Biochemist: The pair under discussion is a bacterial N-acetyltransferase, perhaps one domain of it, and a nanobody. Residues are numbered sequentially along each chain.
Target sequence: MPYPIHHQEEDSKGAFYVEKLGQRIAEMTYSRTNASMIIIDHTDVDESLRGEGVGRQLLDALVAWARSSGTKVLPLCPFAKAQFGKDASIRDVLV
Starting nanobody: EVQLVESGGGVVQPGGSLRLSCVASRIIKGNKVMAWYRQTPGNQRDWLATITYGGETYYADSVKGRFTVSRDNAKNTVYLQMNSLRPEDTALYYCRDIKEDYWGQGTLVTVSS

Backbone model:
């Protein structure tokens, strides 16, 4: 399902997320440590989206944003950590 | 409400060492990610180090090899061991609970001959 990915940051917390009918059905959340660094702390994808690769789509959007904004990423959530472990092509944004 | 209290700051000569402590007033269940920052007058707080509840550590390039973060979860305490101190390490040092966004009041470190 081609849901657009949204990005929101308020104060030191942010998320990349997918909405359906005004509700977040998938999200990757982060906490900002400074102007140039974030920690990915959680990934949650509704069961109805399981198997559609939404978690990786959220990560890819986050990585693209991190590249364009000069932001470095510390992936502490298990899903994100595993993706960076499997894929050298996105490790350029790692702390 | 959780309070974070830093201690261990003081005056030290270049090349010296100090160990800072950060004590949380209550144990908070869950994944606590704690960090150390420092601040000089007129500047933003600079991130120095992060430690996860499980003990994984991460450092800013400026302090790698000189500073070590550790924790004692039984005492609700996080430590920052600072070695090979330089005058540019002079700052107010803060600990922070990253997820809950709590900060301590800071402890002053002065490195001067």
């Amino acid at each position: 399902m081609p849901y657009p990915i949204h990005h929101q940051e308020e104060d030191s917390k942010g998320a990349f997320y997918v909405e359906k009918l005004g509700q977040r059905i998938a999200e990757m959340t982060y906490s900002r440590t400074n102007a140039s660094m974030i920690i990915i702390d959680h990934t949650d994808v509704d069961e109805s989206l399981r198997g559609e690769g939404v978690g990786r789509q959220l990560l890819d959007a986050l990585v693209a944003w991190a590249r364009s904004s000069g932001t470095k990423v510390l992936p502490l959530c298990p899903f994100a950590k595993a993706q960076f472990g499997k894929d050298a092509s996105i490790r350029d944004v790692l702390v | 409400e959780v309070q974070l209290v830093e201690s261990g700051g003081g005056v030290v000569q270049p090349g010296g060492s100090l160990r800072l402590s950060c004590v949380a007033s209550r144990i908070i269940k869950g994944n606590k990610v704690m960090a150390w920052y420092r601040q000089t007058p007129g500047n933003q707080r600079d991130w120095l180090a992060t430690i996860t509840y499980g003990g994984e550590t991460y450092y800013a390039d400026s302090v790698k090899g000189r500073f070590t973060v550790s924790r004692d979860n039984a005492k609700n305490t996080v430590y920052l061991q600072m070695n090979s101190l330089r005058p540019e390490d002079t700052a107010l040092y803060y600990c922070r609970d990253i997820k809950e966004d709590y900060w301590g009041q800071g402890t002053l470190v002065t490195v001067s001959s």
Where do they meet?

Structural biologist: On the target, the site combines strand residues (Lys13, Ser31, Arg32, Thr33, Asn34, Met37, Ile39, Asp41, Leu74) with loop residues (Ser12, Leu76, Val95). It is part greasy, part polar. The nanobody covers it with all three CDRs and two framework residues, Tyr37 and Trp47. The complexes are predicted, and shifts in binding are judged by how a structure prediction model rates the interface, not at the bench.

Biochemist: The first mutant carries Ile98 to Glu, in CDR3. Ile98 lies against the target's Ile39, and its backbone hydrogen-bonds to Lys13. What does the substitution do?

Structural biologist: Predicted affinity is lower, and the starting design stays the incumbent. The model settles on no reliable placement for Glu98, so there are no new contacts to read. A likely reason is that a negative charge sits poorly against an isoleucine.

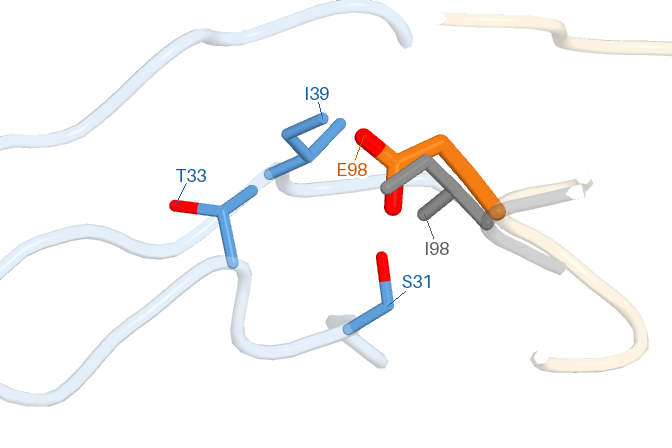
Close-up of Ile98 to Glu with the target's Ser31, Thr33 and Ile39; the old side chain is gray, the new one orange and the target residues blue. Dashes in these pictures mark polar contacts in a single prediction; the description keeps to bonds found in a majority of the models.

Biochemist: Next, Tyr58 to Lys in CDR2. The tyrosine rests on the target's Leu74 and Leu76.

Structural biologist: This mutant is disfavored by the calculation, so the incumbent is unchanged. Lys58 has no dependable modelled position. Presumably a charged chain is a poor trade for an aromatic ring beside two leucines.

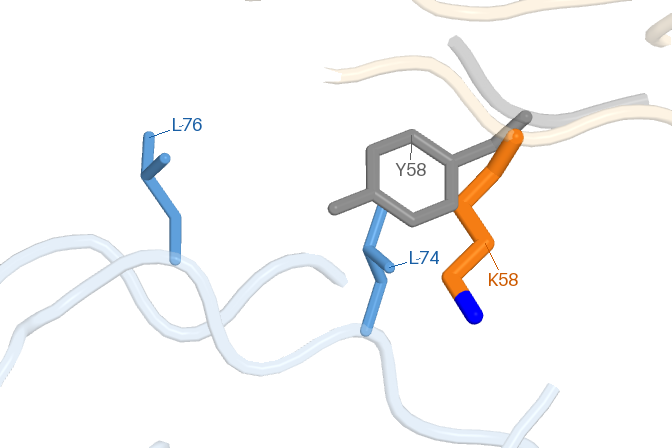
Close-up of Tyr58 to Lys with the target's Leu74 and Leu76.

Biochemist: Also in CDR2, Thr52 to Leu. Thr52 touches the target's Leu76.

Structural biologist: It is expected to be a stronger binder and becomes the incumbent. Leu52 now leans on the target's Leu74. Elsewhere, Val33 moves from Leu76 to Ile39, Ile98 gains Thr33 and Lys99 gains Asp41. Tyr37 loses its packing on Thr33, and Glu56 loses a salt bridge with Lys81. The probable gain is a greasier side chain facing a greasy patch.

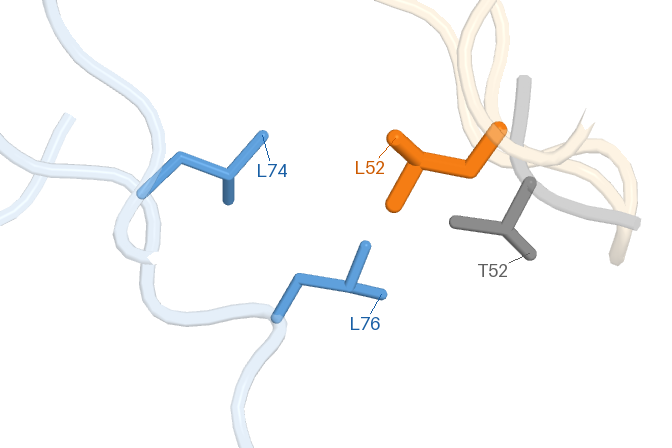
Close-up of Thr52 to Leu with the target's Leu74 and Leu76.

Biochemist: On that background, Asp101 to Leu in CDR3. The aspartate hydrogen-bonds to the target's Ser12.

Structural biologist: The substitution is expected to reduce affinity, and the Leu52 design remains the incumbent. Leu101 cannot be placed with confidence. Its hydrocarbon side chain cannot make the hydrogen bond to Ser12, which probably explains the loss.

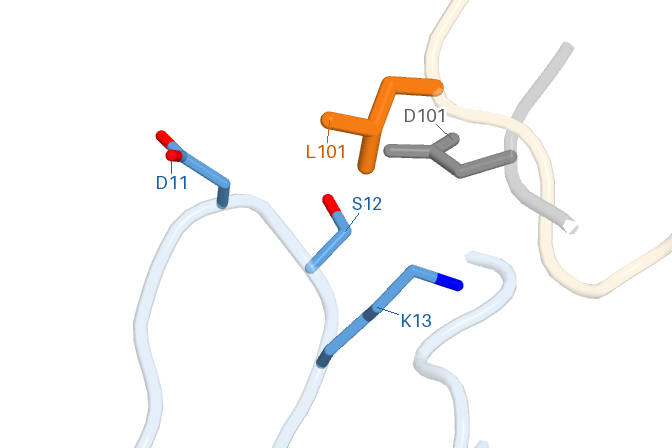
Close-up of Asp101 to Leu with the target's Asp11, Ser12 and Lys13.

Biochemist: Back to position 98, with Ile98 to Val. The isoleucine now packs on the target's Thr33 and keeps its backbone bond to Lys13.

Structural biologist: Predicted affinity is essentially unchanged, so the substitution is not carried forward. Val98 keeps the backbone bond but loses the packing on Thr33. The two side chains are both greasy and close in size, which may be why so little changes.

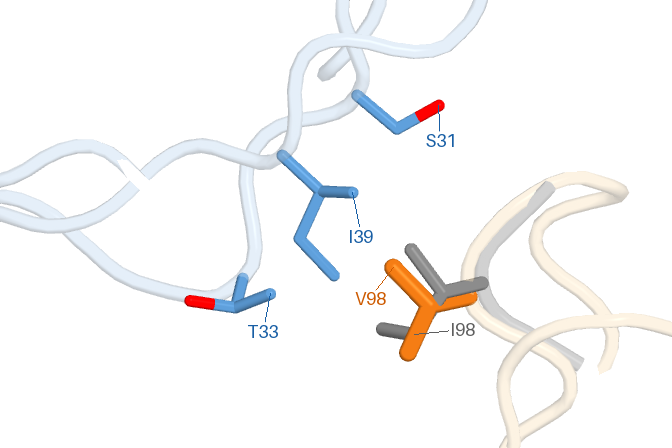
Close-up of Ile98 to Val with the target's Ser31, Thr33 and Ile39.

Biochemist: A double mutant in CDR2: Leu52 to Tyr with Tyr58 to Phe. Leu52 packs on the target's Leu74, and Tyr58 on Leu74 and Val95.

Structural biologist: The calculation disfavors this pair strongly, and the incumbent holds. Neither new side chain has a trustworthy position. A larger, more polar residue at 52 may suit the leucine patch badly, but the pair does not show which substitution is to blame.

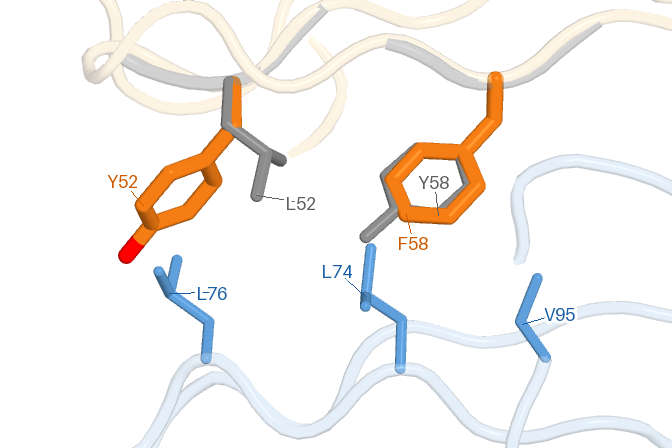
Leu52 to Tyr and Tyr58 to Phe, laid onto the earlier design's pose, with the target's Leu74, Leu76 and Val95.

Biochemist: Then Thr50 to Tyr in CDR2, together with Ile98 to His. Thr50 only grazes the target's Thr33; Ile98 packs on Thr33 and holds Lys13 through its backbone.

Structural biologist: Together they are expected to hurt badly, so neither is kept. No reliable contacts emerge for Tyr50 or His98. Tyrosine is far bulkier than threonine, and crowding is a plausible cause, though the histidine could be equally responsible.

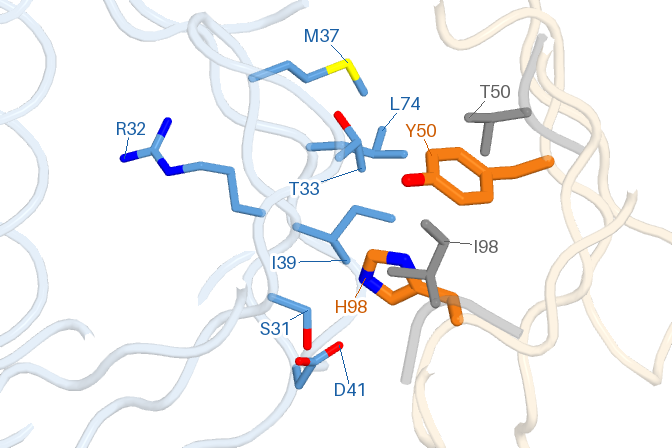
Close-up of Ile98 to His and Thr50 to Tyr with the target's Ser31, Arg32, Thr33, Met37, Ile39, Asp41 and Leu74.

Biochemist: Lys99 to Leu, in CDR3. The lysine packs on the target's Asp41, and its backbone hydrogen-bonds to Lys13.

Structural biologist: Predicted affinity is higher, and Leu99 joins Leu52 in the incumbent. Yet Leu99 shows the same contacts as the lysine: packing on Asp41 and the backbone bond to Lys13. The contacts do not explain the gain.

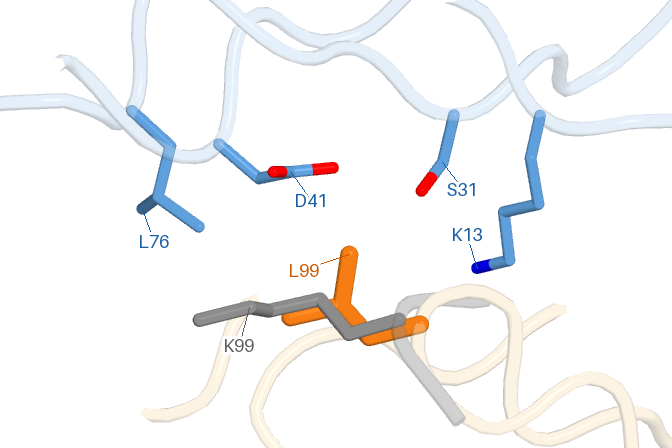
Close-up of Lys99 to Leu with the target's Lys13, Ser31, Asp41 and Leu76.

Biochemist: Another double: Tyr58 to Ser and Asp101 to Tyr. Tyr58 covers the target's Leu74 and Val95, while Asp101 bonds to Ser12.

Structural biologist: This is expected to be a much weaker binder; the incumbent stays. Neither replacement is placed reliably. Serine gives up the greasy ring and tyrosine gives up the acid, so both may contribute, in unknown shares.

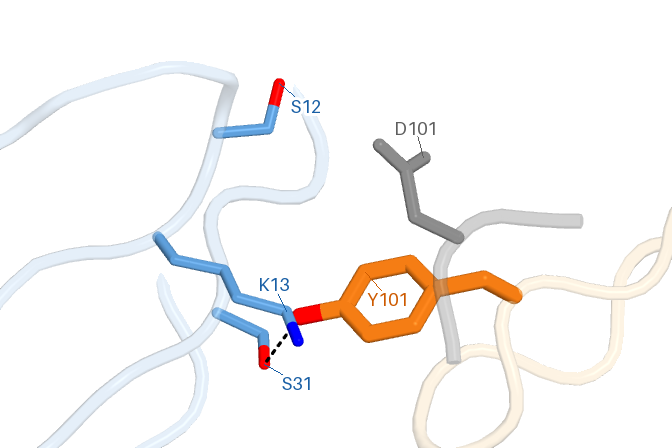
Close-up of Asp101 to Tyr with the target's Ser12, Lys13 and Ser31.

Biochemist: Two CDR3 substitutions now, Ile98 to Asn and Asp101 to Gln. Ile98 packs on the target's Thr33 with a backbone bond to Lys13, and Asp101 bonds to Ser12.

Structural biologist: Predicted affinity is lower, and both are dropped. Asn98 packs on Ile39 but loses the Lys13 bond. Gln101 makes only marginal contact with Ser12, Lys13, Ser31 and Arg32. Losing the aspartate's bond to Ser12 is a likely cost, though asparagine's share is unresolved.

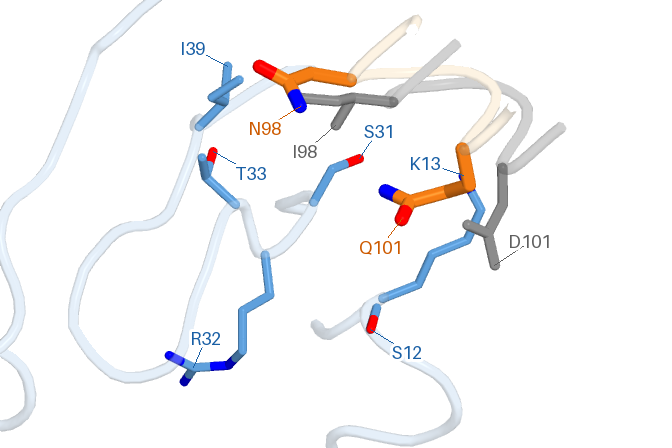
Close-up of Ile98 to Asn and Asp101 to Gln with the target's Ser12, Lys13, Ser31, Arg32, Thr33 and Ile39.

Biochemist: Gly30 to Pro in CDR1, paired with Ile98 to Val. Gly30 has no steady contact with the target; Ile98 has its packing on Thr33 and its backbone bond to Lys13.

Structural biologist: The pair is favored by the calculation, and both substitutions enter the incumbent. Pro30 still has no steady contact, and Val98 keeps Thr33 but loses the Lys13 bond. Nothing in these contacts accounts for the gain. Valine alone is neutral in the earlier Lys99 background, which hints at the proline without proving it.

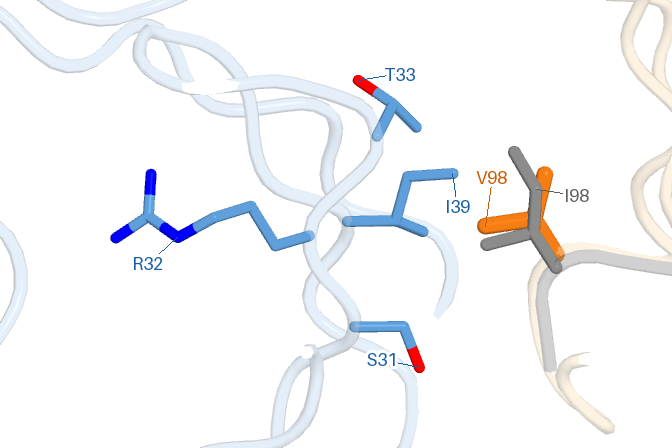
Close-up of Ile98 to Val with the target's Ser31, Arg32, Thr33 and Ile39.

Biochemist: From there, Tyr58 to Phe with Val98 to Gln. Tyr58 packs on the target's Leu74 and Val95, Val98 on Thr33.

Structural biologist: The double mutant is expected to enhance affinity and becomes the incumbent. Gln98 hydrogen-bonds to Ser31 and Thr33, adds a side-chain bond to Ser31's backbone and a bond from its own backbone to Ser31, and packs on Ser31, Thr33 and Ile39. Phe58 keeps Leu74 but not Val95, and Trp47 loses Asn34. An uncharged polar side chain among polar neighbors probably helps, but phenylalanine's share is not isolated.

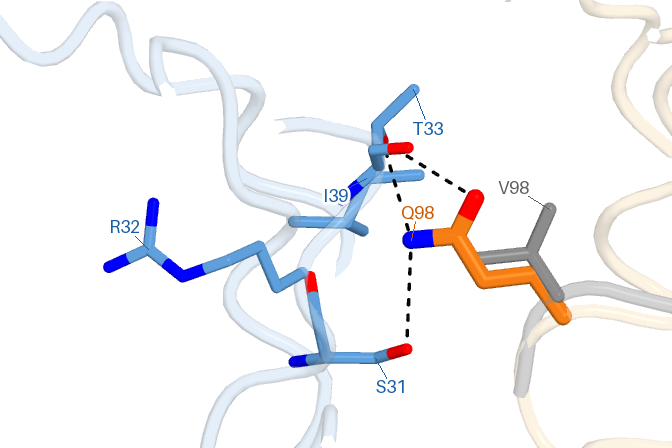
Close-up of Val98 to Gln with the target's Ser31, Arg32, Thr33 and Ile39.

Biochemist: In CDR2, Thr50 to Val and Leu52 to Phe. Thr50 has no steady target contact, and Leu52 now touches Leu74 only lightly.

Structural biologist: Predicted affinity falls, so the incumbent survives. Phe52 packs on the target's Leu76, Val50 brushes Thr33, Ile39 and Leu74, and Glu56 regains its salt bridge with Lys81. Val33, however, loses Ile39. Gln98 gains a bond to Arg32's backbone but loses its packing on Ser31 and its side-chain bond to that residue's backbone. Those losses may outweigh the gains; the pair leaves the culprit open.

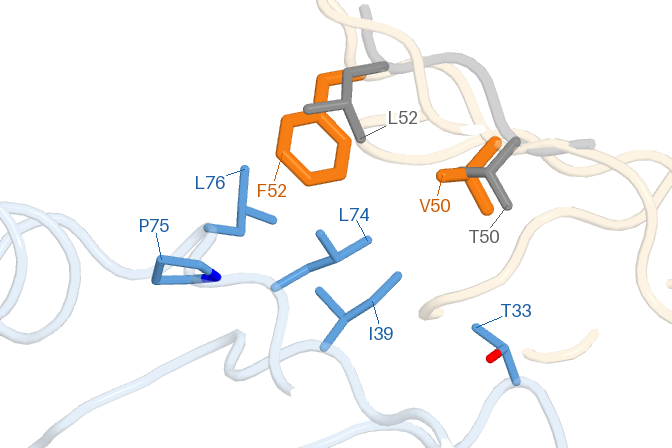
Close-up of Leu52 to Phe and Thr50 to Val with the target's Thr33, Ile39, Leu74, Pro75 and Leu76.

Biochemist: Phe58 back to Tyr, alongside Glu100 to Leu in CDR3. Phe58 packs on the target's Leu74; Glu100 has a faint contact with Lys13.

Structural biologist: The calculation sees no real difference, and the incumbent is retained. Tyr58 still packs on Leu74, and Leu100 still has only a faint contact with Lys13. Both rings offer an aromatic face to the leucine, consistent with a neutral result.

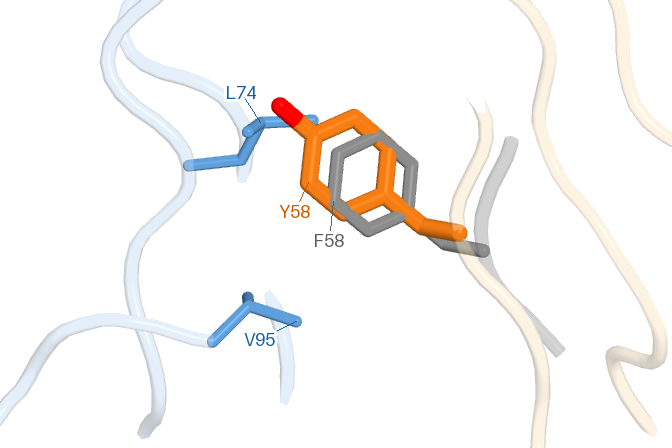
Close-up of Phe58 to Tyr with the target's Leu74 and Val95.

Biochemist: Leu52 to Lys, alone. The leucine lightly touches the target's Leu74.

Structural biologist: This substitution is expected to hurt severely, and it is rejected. Lys52 finds no dependable position. A positive charge is likely unwelcome beside the leucine patch.

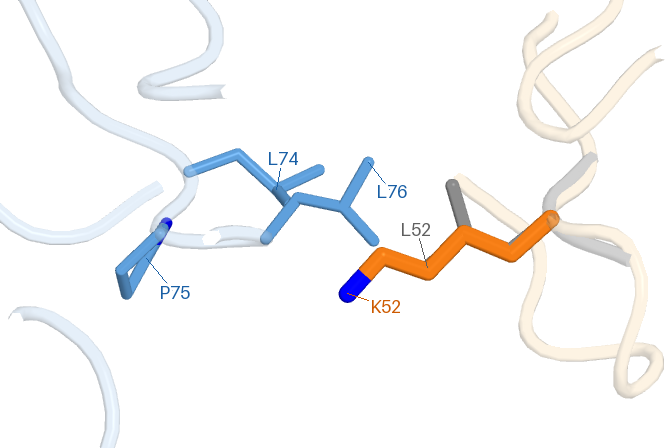
Leu52 to Lys, laid onto the earlier design's pose, with the target's Leu74, Pro75 and Leu76.

Biochemist: Phe58 to Leu together with Arg96 to Met in CDR3. Phe58 packs on the target's Leu74, and Arg96 bonds to Ser12 and to the backbone of Arg32.

Structural biologist: Predicted affinity is far lower; the incumbent stands. Neither new residue is confidently placed. Methionine cannot replace arginine's hydrogen bonds, a probable part of the loss, but leucine also removes an aromatic ring.

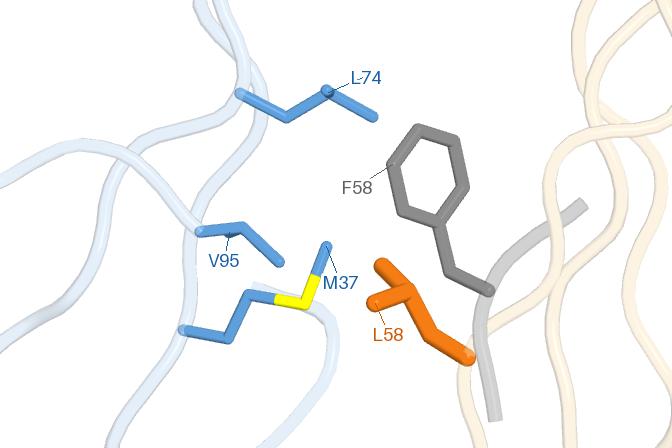
Close-up of Phe58 to Leu with the target's Met37, Leu74 and Val95.

Biochemist: Thr50 to Leu and Arg96 to Trp. Thr50 has no steady contact, while Arg96 bonds to the target's Ser12 and Arg32 backbone.

Structural biologist: The pair is heavily disfavored, and nothing changes in the incumbent. No reliable contacts appear at either position. Tryptophan lacks arginine's charge and probably loses its polar contacts, though Leu50 may also do harm.

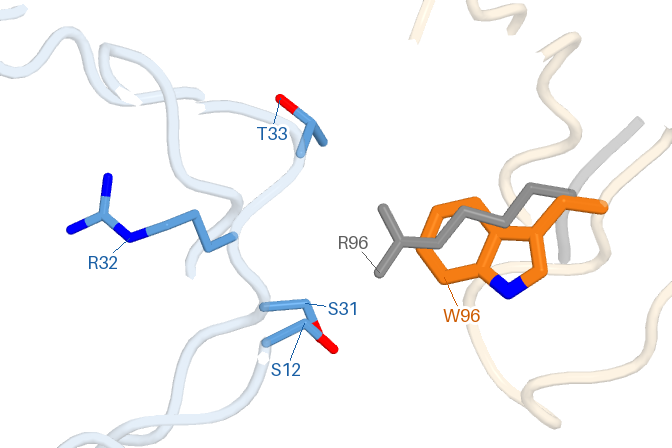
Close-up of Arg96 to Trp with the target's Ser12, Ser31, Arg32 and Thr33.

Biochemist: Gln98 to Tyr with Asp101 to His. Gln98 bonds to the target's Ser31 and Thr33 and packs on them and Ile39; Asp101 bonds to Ser12.

Structural biologist: This is expected to be a far weaker binder, and the incumbent keeps its place. Neither residue is placed with confidence. The bulkier tyrosine may not fit where glutamine does, and the aspartate's acid is gone too; the two effects cannot be separated.

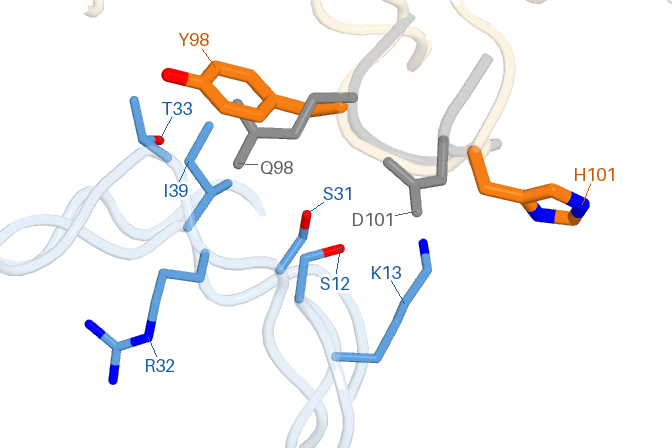
Gln98 to Tyr and Asp101 to His, laid onto the earlier design's pose, with the target's Ser12, Lys13, Ser31, Arg32, Thr33 and Ile39.

Biochemist: Which design is the overall best?

Structural biologist: The one carrying Pro30, Leu52, Phe58, Gln98 and Leu99. Its predicted affinity is far higher than the starting design's, and its modelled interface is confident.
Final nanobody: EVQLVESGGGVVQPGGSLRLSCVASRIIKPNKVMAWYRQTPGNQRDWLATILYGGETFYADSVKGRFTVSRDNAKNTVYLQMNSLRPEDTALYYCRDQLEDYWGQGTLVTVSS

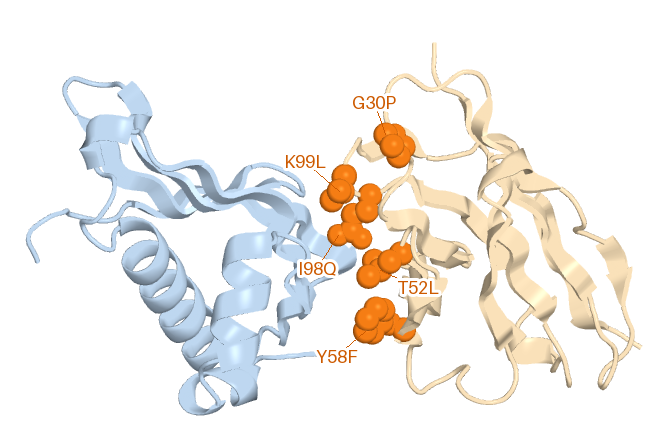
The whole final complex, target pale blue and binder pale orange, with the side chains that differ from the start as orange spheres.

Biochemist: What does this target want from a binder?

Structural biologist: The predictions favor a greasy CDR2 and a largely polar CDR3. At 58, an aromatic ring suits the target's Leu74: Tyr and Phe both serve, Lys does not, and Ser and Leu appear only in losing pairs. At 52, leucine is favored and lysine strongly disfavored; Tyr and Phe also fail, but only in company.

At 98, glutamine suits the target's Ser31 and Thr33 best. Ile and Val are workable, Glu is disfavored, and Asn, His and Tyr fail only within pairs. Keep Asp101 for Ser12: leucine alone hurts, and every pair replacing the aspartate loses. Arg96, reaching Ser12 and Arg32's backbone, also looks worth keeping, though its replacements are never tested alone.

Leu99 is favored over lysine for reasons the contacts do not show. Pro30 arrives in a winning pair, so its own value is uncertain. Replacing Thr50 with Tyr, Val or Leu always accompanies a loss, which advises caution rather than proving a rule. Val33, Tyr37 and Trp47 also touch the target, but no substitution tests them. Above all, avoid putting charge against the greasy patch or giving up the polar contacts at Ser12.